Engineering a Minibinder Against a Cyclic Nucleotide-Binding Domain

The target is a cyclic nucleotide-binding domain-containing protein from Geothermobacter hydrogeniphilus: MMTSPADRISDLFYYLAEDDMAQLMSYFRFRHLPKGEILWREGEPSEFIAFVVSGKLEARKETEFKGKQVIIGVISDGSIVGDAAILDRRPVGATVLAMQDSALLCIAADDFDRLLEEQPILGMKLLKSMMLIMSTRMRHMAGRLAAIF

The starting design is a minibinder of 71 residues: MSRAARLFERAREVLREPPTVEGDIEAFRLFYALDELFEFYGDEIDPDDFDFDELLDDYDTLPERLEEAIR

Co-folded model of the target and the binder:
């Protein structure tokens, strides 16, 4: 059974009222990223945050051997992708590409800032959604790290 | 102290202050950076630098502060 994009978006922001969801979505752009396509390359300006609605992305960094990359992370649906530098506008630290056809919901750094400045209550709701996503991931990662040592 | 541990300590300092919009955004930025380090740079994480019960409690604190600010 396949979950529709609308259902997946609702799951990402499950606690938002429908009016808030509609208004929030006016700040986002939906983006399809076909398998093998690059979302951004290491060293490029950091210009947006992306929520993975469906699909699977991979983060890679260049090695000392030119043209050779090492995989440093995987980003699955329900996750956020965006170098921390987007909030400080530093270049992205890793190349991110689609490992399968992926659907993303993207907000540009300028629009993110504008949301927080112009509609702080709605902006706080977005931040809460992002923290809930990250808190869930941190709980799983911390459990794995604590089990190791 | 690792970079992740320094980010965590800075986030905790922000959360000790009474909530403000500016402070909650700053804490969010720090947790966002910390989440990236845990997700993609686990080799740079020293588990001995963290009390994981405190880490998880602090991760749960910001959503609650944001919910109260929204009210």
């Amino acid at each position: 059974m396949m979950t529709s994009p609308a259902d997946r978006i609702s799951d990402l922001f499950y606690y938002l009222a429908e009016d808030d969801m509609a208004q929030l979505m006016s700040y986002f752009r939906f983006r399809h990223l076909p398998k093998g396509e690059i979302l951004w390359r290491e060293g490029e300006p950091s210009e947006f945050i992306a929520f993975v609605v469906s699909g699977k992305l991979e983060a890679r960094k260049e090695t000392e051997f030119k043209g050779k990359q090492v995989i440093i992370g995987v980003i699955s649906d329900g996750s956020i992708v965006g170098d921390a530098a987007i909030l400080d506008r530093r270049p992205v630290g890793a190349t991110v590409l689609a490992m399968q056809d992926s659907a993303l919901l993207c907000i540009a750094a300028d629009d993110f800032d504008r949301l927080l400045e112009e509609q702080p209550i709605l902006g706080m709701k977005l931040l809460k959604s992002m923290m809930l996503i990250m808190s869930t991931r941190m709980r799983h990662m911390a459990g794995r790290l604590a089990a190791i040592f | 102290m690792s970079r992740a541990a320094r980010l965590f300590e800075r986030a905790r300092e922000v959360l000790r202050e009474p909530p403000t919009v500016e402070g909650d955004i700053e804490a969010f930025r720090l947790f966002y950076a910390l989440d990236e380090l845990f997700e993609f740079y686990g080799d740079e994480i020293d588990p001995d630098d963290f009390d994981f019960d405190e880490l998880l409690d602090d991760y749960d604190t910001l959503p609650e502060r944001l919910e109260e600010a929204i009210r």

The site includes a methionine-rich helical surface of the target, running from M124 to L145, together with nearby strands and a loop containing D83 and L87. The binder meets it mainly with its second and third helices. All structures and effects described here come from computation, not measurement. Mutations are always in the binder, and each mutant is made from, and compared with, the best design so far.

Looking at F28H/E36A/L66N, the predicted binding verdict is strongly unfavorable. Binder F28 originally lies against target L87, L127, M130, M131 and M134, L66 against target M124, L127 and K128, and E36 hydrogen-bonds to the backbone of target A84. The mutant has no reliable pose. Putting polar groups on a greasy surface is a plausible cause, though the lost hydrogen bond may also matter.

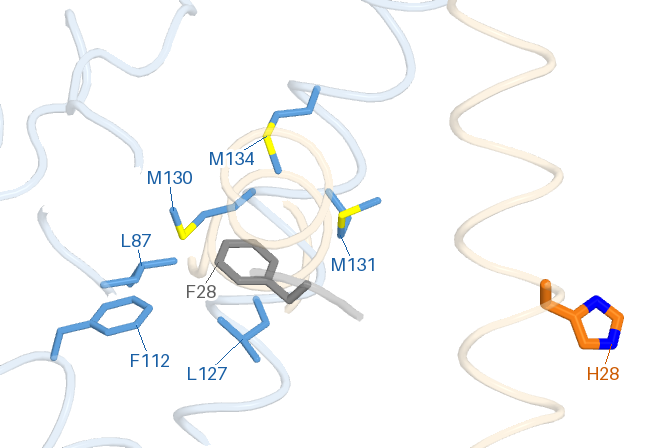
F28H overlaid on the earlier pose near target L127, M130, M131 and M134, with the old side chain gray, the new one orange and target residues blue. Here and below, any dashes link polar atoms that lie close in one sampled model; the description keeps to bonds found in a majority of the models.

R29L/L55I/L56Y probably impairs binding severely. Before mutation, binder R29 rests on target L87, L55 on target M138, and L56 on target M138 and R139. Afterward, the binder cannot be placed with confidence. A charge is removed and two leucines are reshaped together, so the blame cannot be assigned.

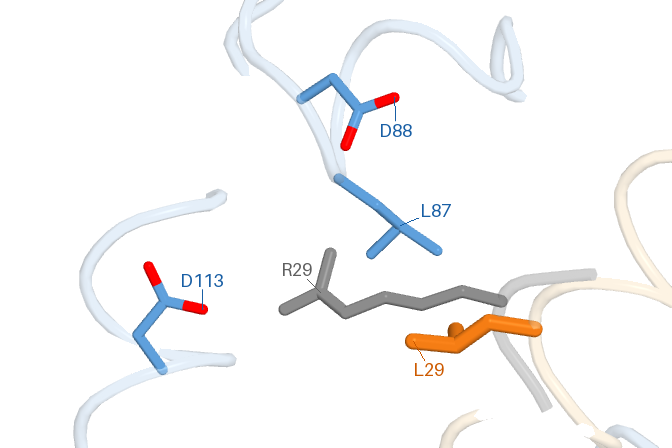
R29L overlaid on the earlier pose near target L87, D88 and D113.

The predicted grip of the I45K variant on the target loosens sharply, and no dependable pose remains. Binder I45 sits in a loop and only grazes target L145, so its contacts do not explain the loss. The isoleucine may help hold the binder's own fold together.

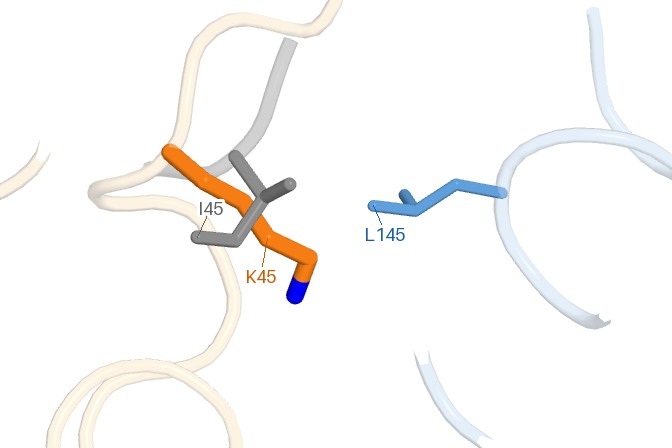
I45K beside target L145.

Looking at L56I, the computed binding verdict is neutral. The binder's leucine touches target M138 and R139, whereas isoleucine touches R139 and A142. One hydrophobic contact seems to replace another, and the mutation is not kept.

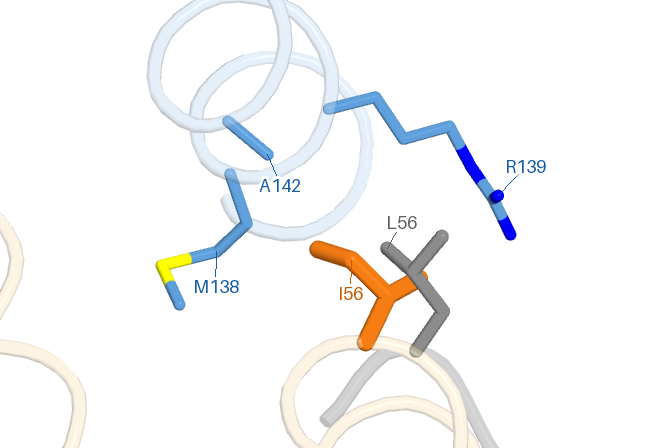
L56I with target M138, R139 and A142.

Y32F/L37E/L56F is predicted to improve binding. Losing its hydroxyl costs binder residue 32 a hydrogen bond to the backbone of target G82, but the ring stays on target I80, M130 and M134 and trades A84 and L87 for I49, D83 and I86. Binder L37 has no stable partner, whereas E37 forms a salt bridge with target R90. F56 spans target M138, R139 and A142, covering what leucine and isoleucine each reach only in part. Any of these could contribute, and all three are carried forward.

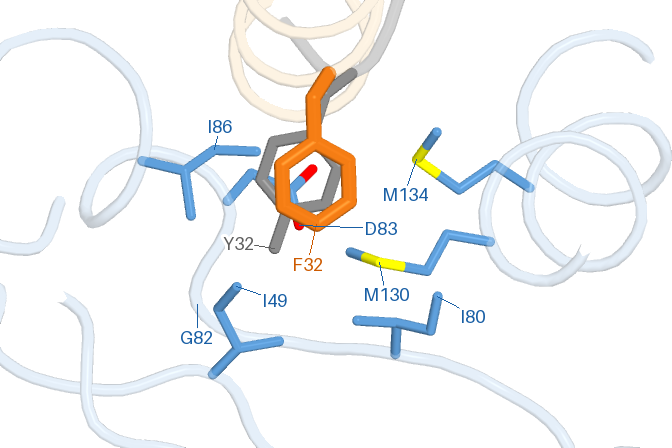
Y32F among target I49, I80, G82, D83, I86, M130 and M134.

The modelled grip of the R3M/L55W/E67I variant loosens drastically, leaving no trustworthy pose. Binder R3 and E67 make salt bridges with target D88 and K128, respectively, which their uncharged replacements cannot do. Binder L55 only brushes target M138, and tryptophan may be too bulky there. These explanations cannot be separated.

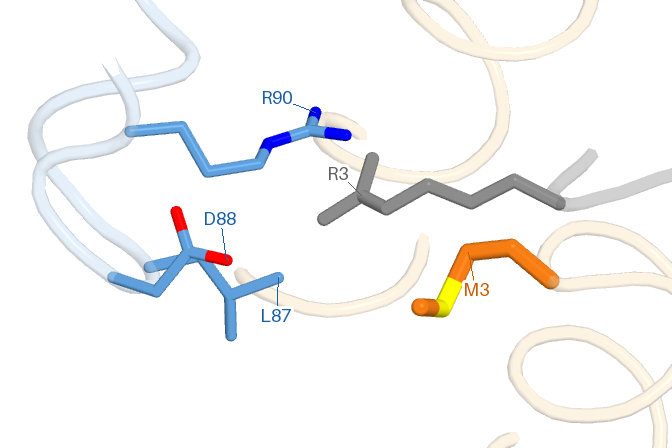
R3M near target L87, D88 and R90.

Looking at E39P, the predicted binding verdict is very unfavorable. Binder E39 lies in the second helix, paired with target R137 but close to the like charge of target D83. With proline, no convincing pose is found. Proline removes the salt bridge and also lacks the backbone amide hydrogen that a helix needs, so it may distort this segment.

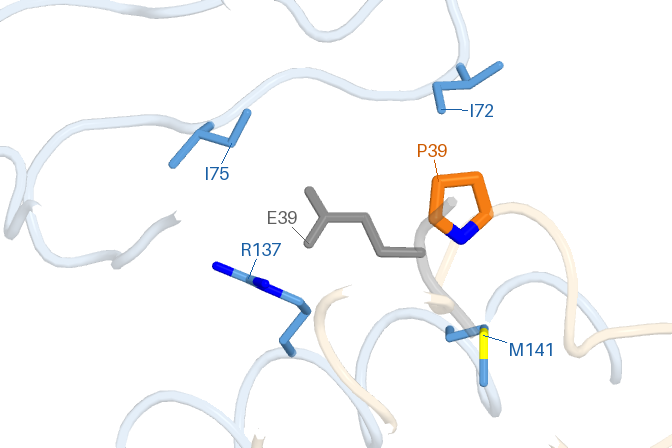
E39P near target I72, I75, R137 and M141.

Y41H probably makes no difference to binding. Binder Y41 rests on target G93, while the smaller histidine only skims G93 and K61. Fading contact at so little cost suggests that this ring contributes modestly. Tyrosine stays.

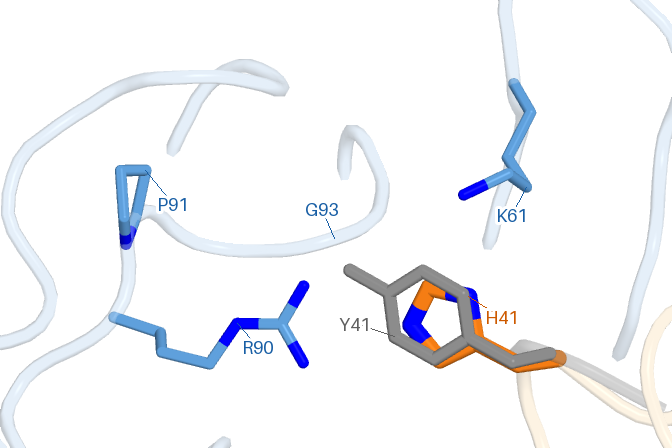
Y41H near target K61, R90, P91 and G93.

The computed grip of the F28D variant loosens greatly, and its pose becomes uncertain. Binder F28 now nestles among target I86, L127, M130 and M131. Aspartate would have to shed water to enter this nonpolar pocket, with no compensating charge among those residues. This single mutation also makes F28H a likelier culprit in the first mutant.

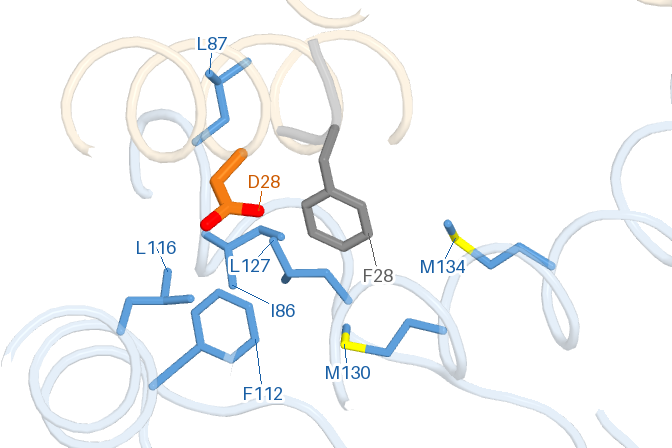
F28D overlaid on the earlier pose among target I86, L87, F112, L116, L127, M130 and M134.

Looking at E39M, the predicted binding verdict is favorable, and the mutation is kept. Methionine gives up the salt bridge to target R137 but still lies along that side chain, and it removes a negative charge from beside target D83. Relief of that repulsion may account for the gain. Since the salt bridge is dispensable, the trouble with E39P more likely comes from proline's effect on the backbone.

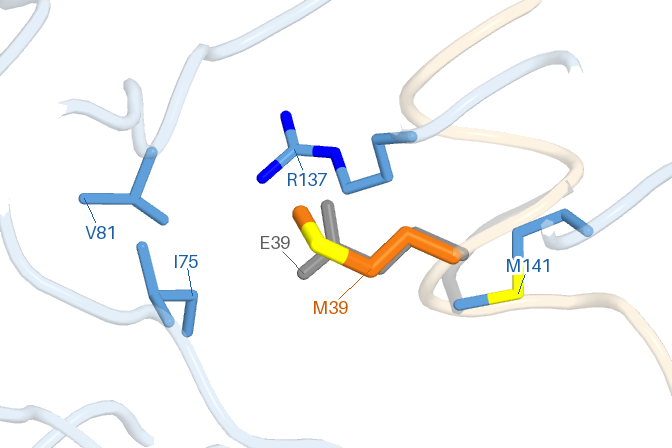
E39M near target I75, V81, R137 and M141.

A33Y probably impairs binding. Binder A33 scarcely reaches target L87, whereas tyrosine presses against target D88 and hydrogen-bonds to it. Meanwhile, binder R3 loses its salt bridge to D88 and its contact with target R90. The new bond appears to displace a more useful interaction, so alanine stays.

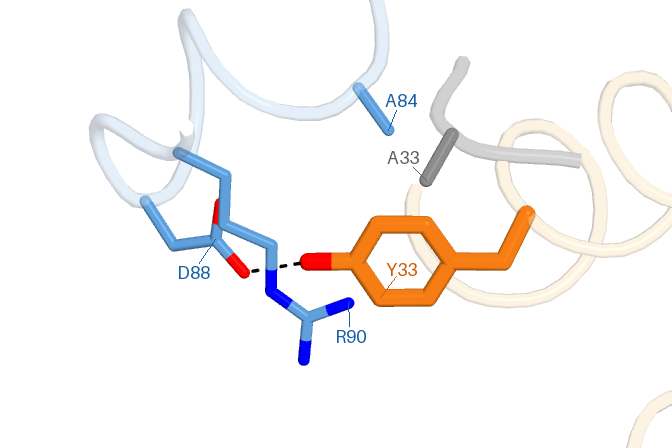
A33Y near target A84, D88 and R90.

The modelled grip of the G42L/P63I variant tightens. Binder G42 hardly meets target L145, but leucine settles against it. In the third helix, P63 touches target M131, and isoleucine extends to L132 as well. Both mutations add hydrophobic surface and replace residues that tend to destabilize helices. Their shares of the gain are unknown, and both are carried forward.

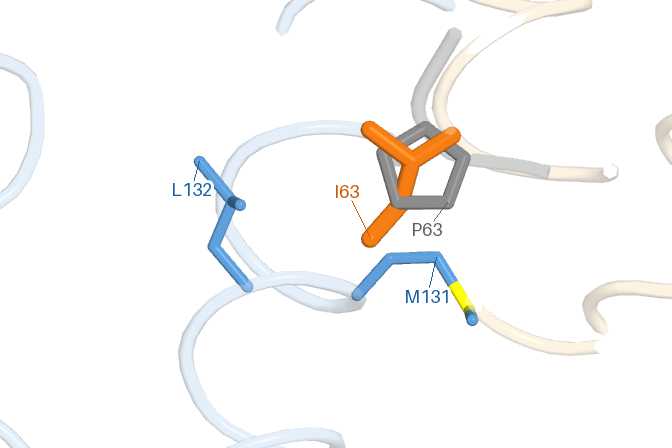
P63I with target M131 and L132.

Looking at F28V/F31Y, the computed binding verdict is neutral. Binder F28 contacts target I86, F112, L127, M130, M131 and M134, of which valine retains only M131. Binder residue 31 shifts from target M131 to M134, while binder I25 reaches target L127 and F32 reaches M131. Neighbors may therefore compensate for the missing ring. A smaller nonpolar residue is tolerated at 28, at least alongside Y31, but neither mutation is kept.

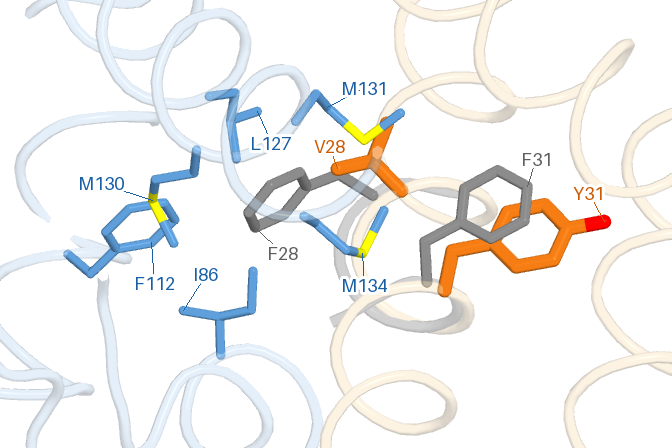
F28V/F31Y among target I86, F112, L127, M130, M131 and M134.

L30F/L66I is expected to make no real difference to binding. Binder residue 30 remains on target L87, and residue 66 remains on target M124, L127 and K128. Both exchanges preserve nonpolar character and the same partners, which fits the outcome. The leucines stay.

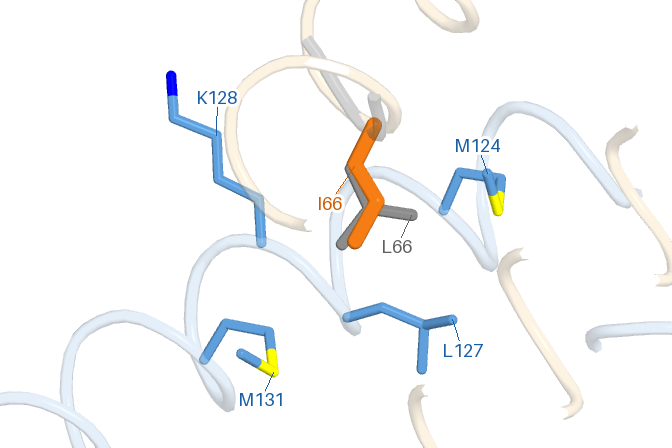
L66I with target M124, L127, K128 and M131.

The predicted grip of the L7Q/Y41F/L66A variant loosens. Binder residue 7 barely reaches target L87 either way, and F41 keeps the tyrosine's contacts with target R90 and G93. A66, however, holds only target M124, losing L127 and K128. Binder F28 shifts toward target M124 and K128, away from F112, M130 and M134. A gap left by alanine is a reasonable explanation, although that mutation is not tested alone.

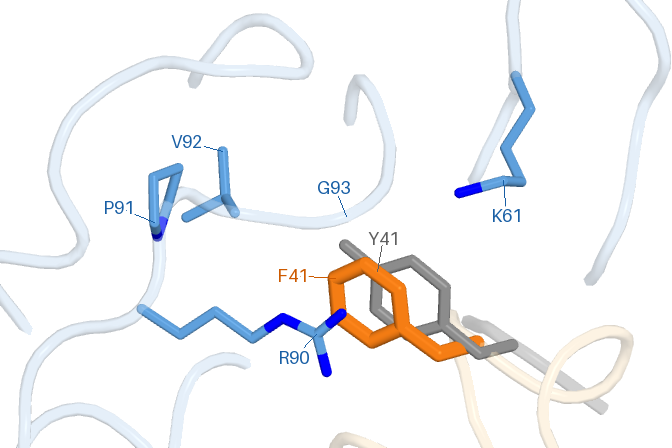
Y41F near target K61, R90, P91, V92 and G93.

Looking at I70M, the modelled binding verdict is neutral. Binder I70, near the end of the last helix, touches target M124, K125 and K128, and methionine keeps M124 and K125. Either nonpolar side chain seems adequate, and isoleucine is retained.

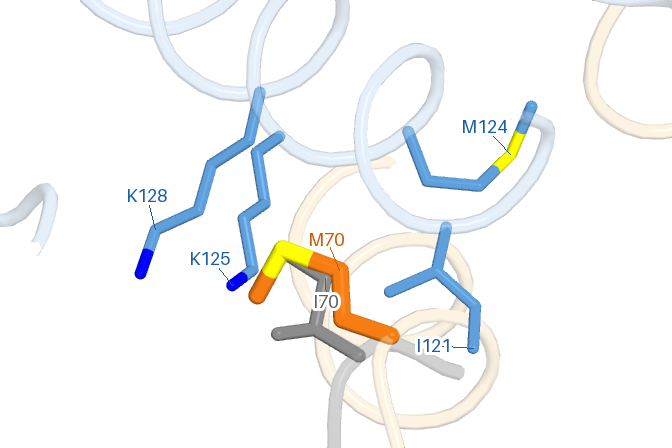
I70M near target I121, M124, K125 and K128.

Y41N/Y59P probably weakens binding. N41 exchanges contact with target R90 and G93 for a hydrogen bond to target K61. Binder Y59 lies across target M131, M134, S135 and M138, but proline reaches only M138, and binder F38, L55 and F56 all lose touch with that methionine. Given the earlier tolerance for histidine at 41, the lost ring and strained helix at 59 are the likelier cause, though the pair is not separated.

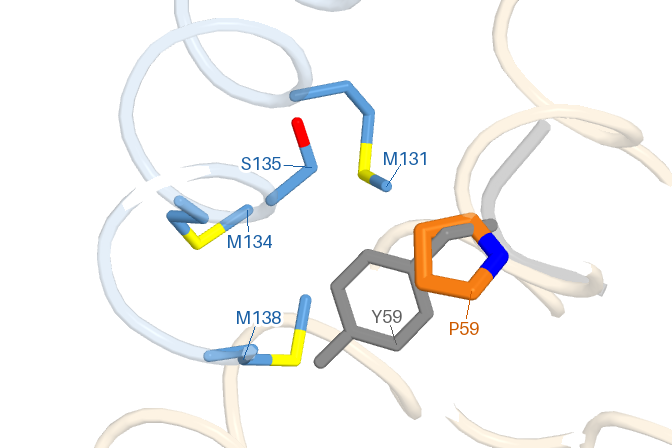
Y59P with target M131, M134, S135 and M138.

The best design overall is the one reached with G42L/P63I. It carries Y32F/L37E/E39M/G42L/L56F/P63I and is predicted, with a confidently modelled interface, to bind far better than the starting design.

Its sequence is: MSRAARLFERAREVLREPPTVEGDIEAFRLFFALDEEFMFYLDEIDPDDFDFDELFDDYDTLIERLEEAIR

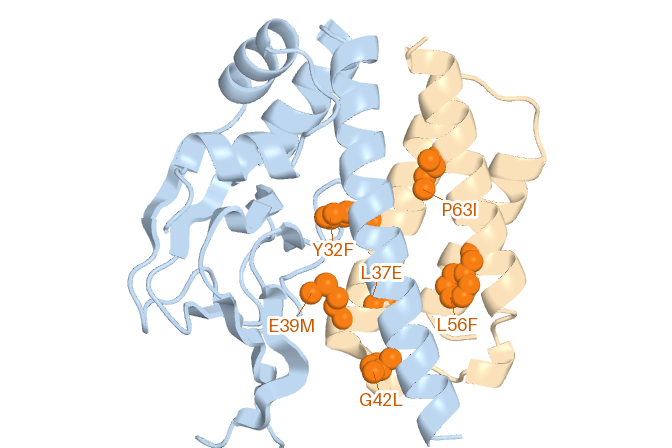
The final complex, with the target pale blue, the binder pale orange and the side chains that differ from the start shown as orange spheres.

The predictions favor a binder that covers the target's methionine-rich surface with nonpolar side chains. Binder position 28 needs a hydrophobic residue facing target L127, M130 and M131, and leucine or isoleucine suits position 66, against target M124 and L127. The best design places aromatic rings at 32, between target I80 and M134, and at 56 and 59, around target M138. Methionine is favored at 39 beside target R137, while L42 and I63, introduced together, extend the coverage to target L145 and L132. Around this core, binder R3, E37 and E67 pair with target D88, R90 and K128, although these pairs are not tested individually.

The predictions argue against a charge at binder position 28, lysine at 45, proline at 39 and tyrosine at 33. With less certainty, since they come only in combinations, they also disfavor proline at 59 and small or polar residues at 66. A new hydrogen bond or an existing salt bridge is no guarantee of better predicted binding, because its value depends on the neighboring charges and on the contacts it displaces.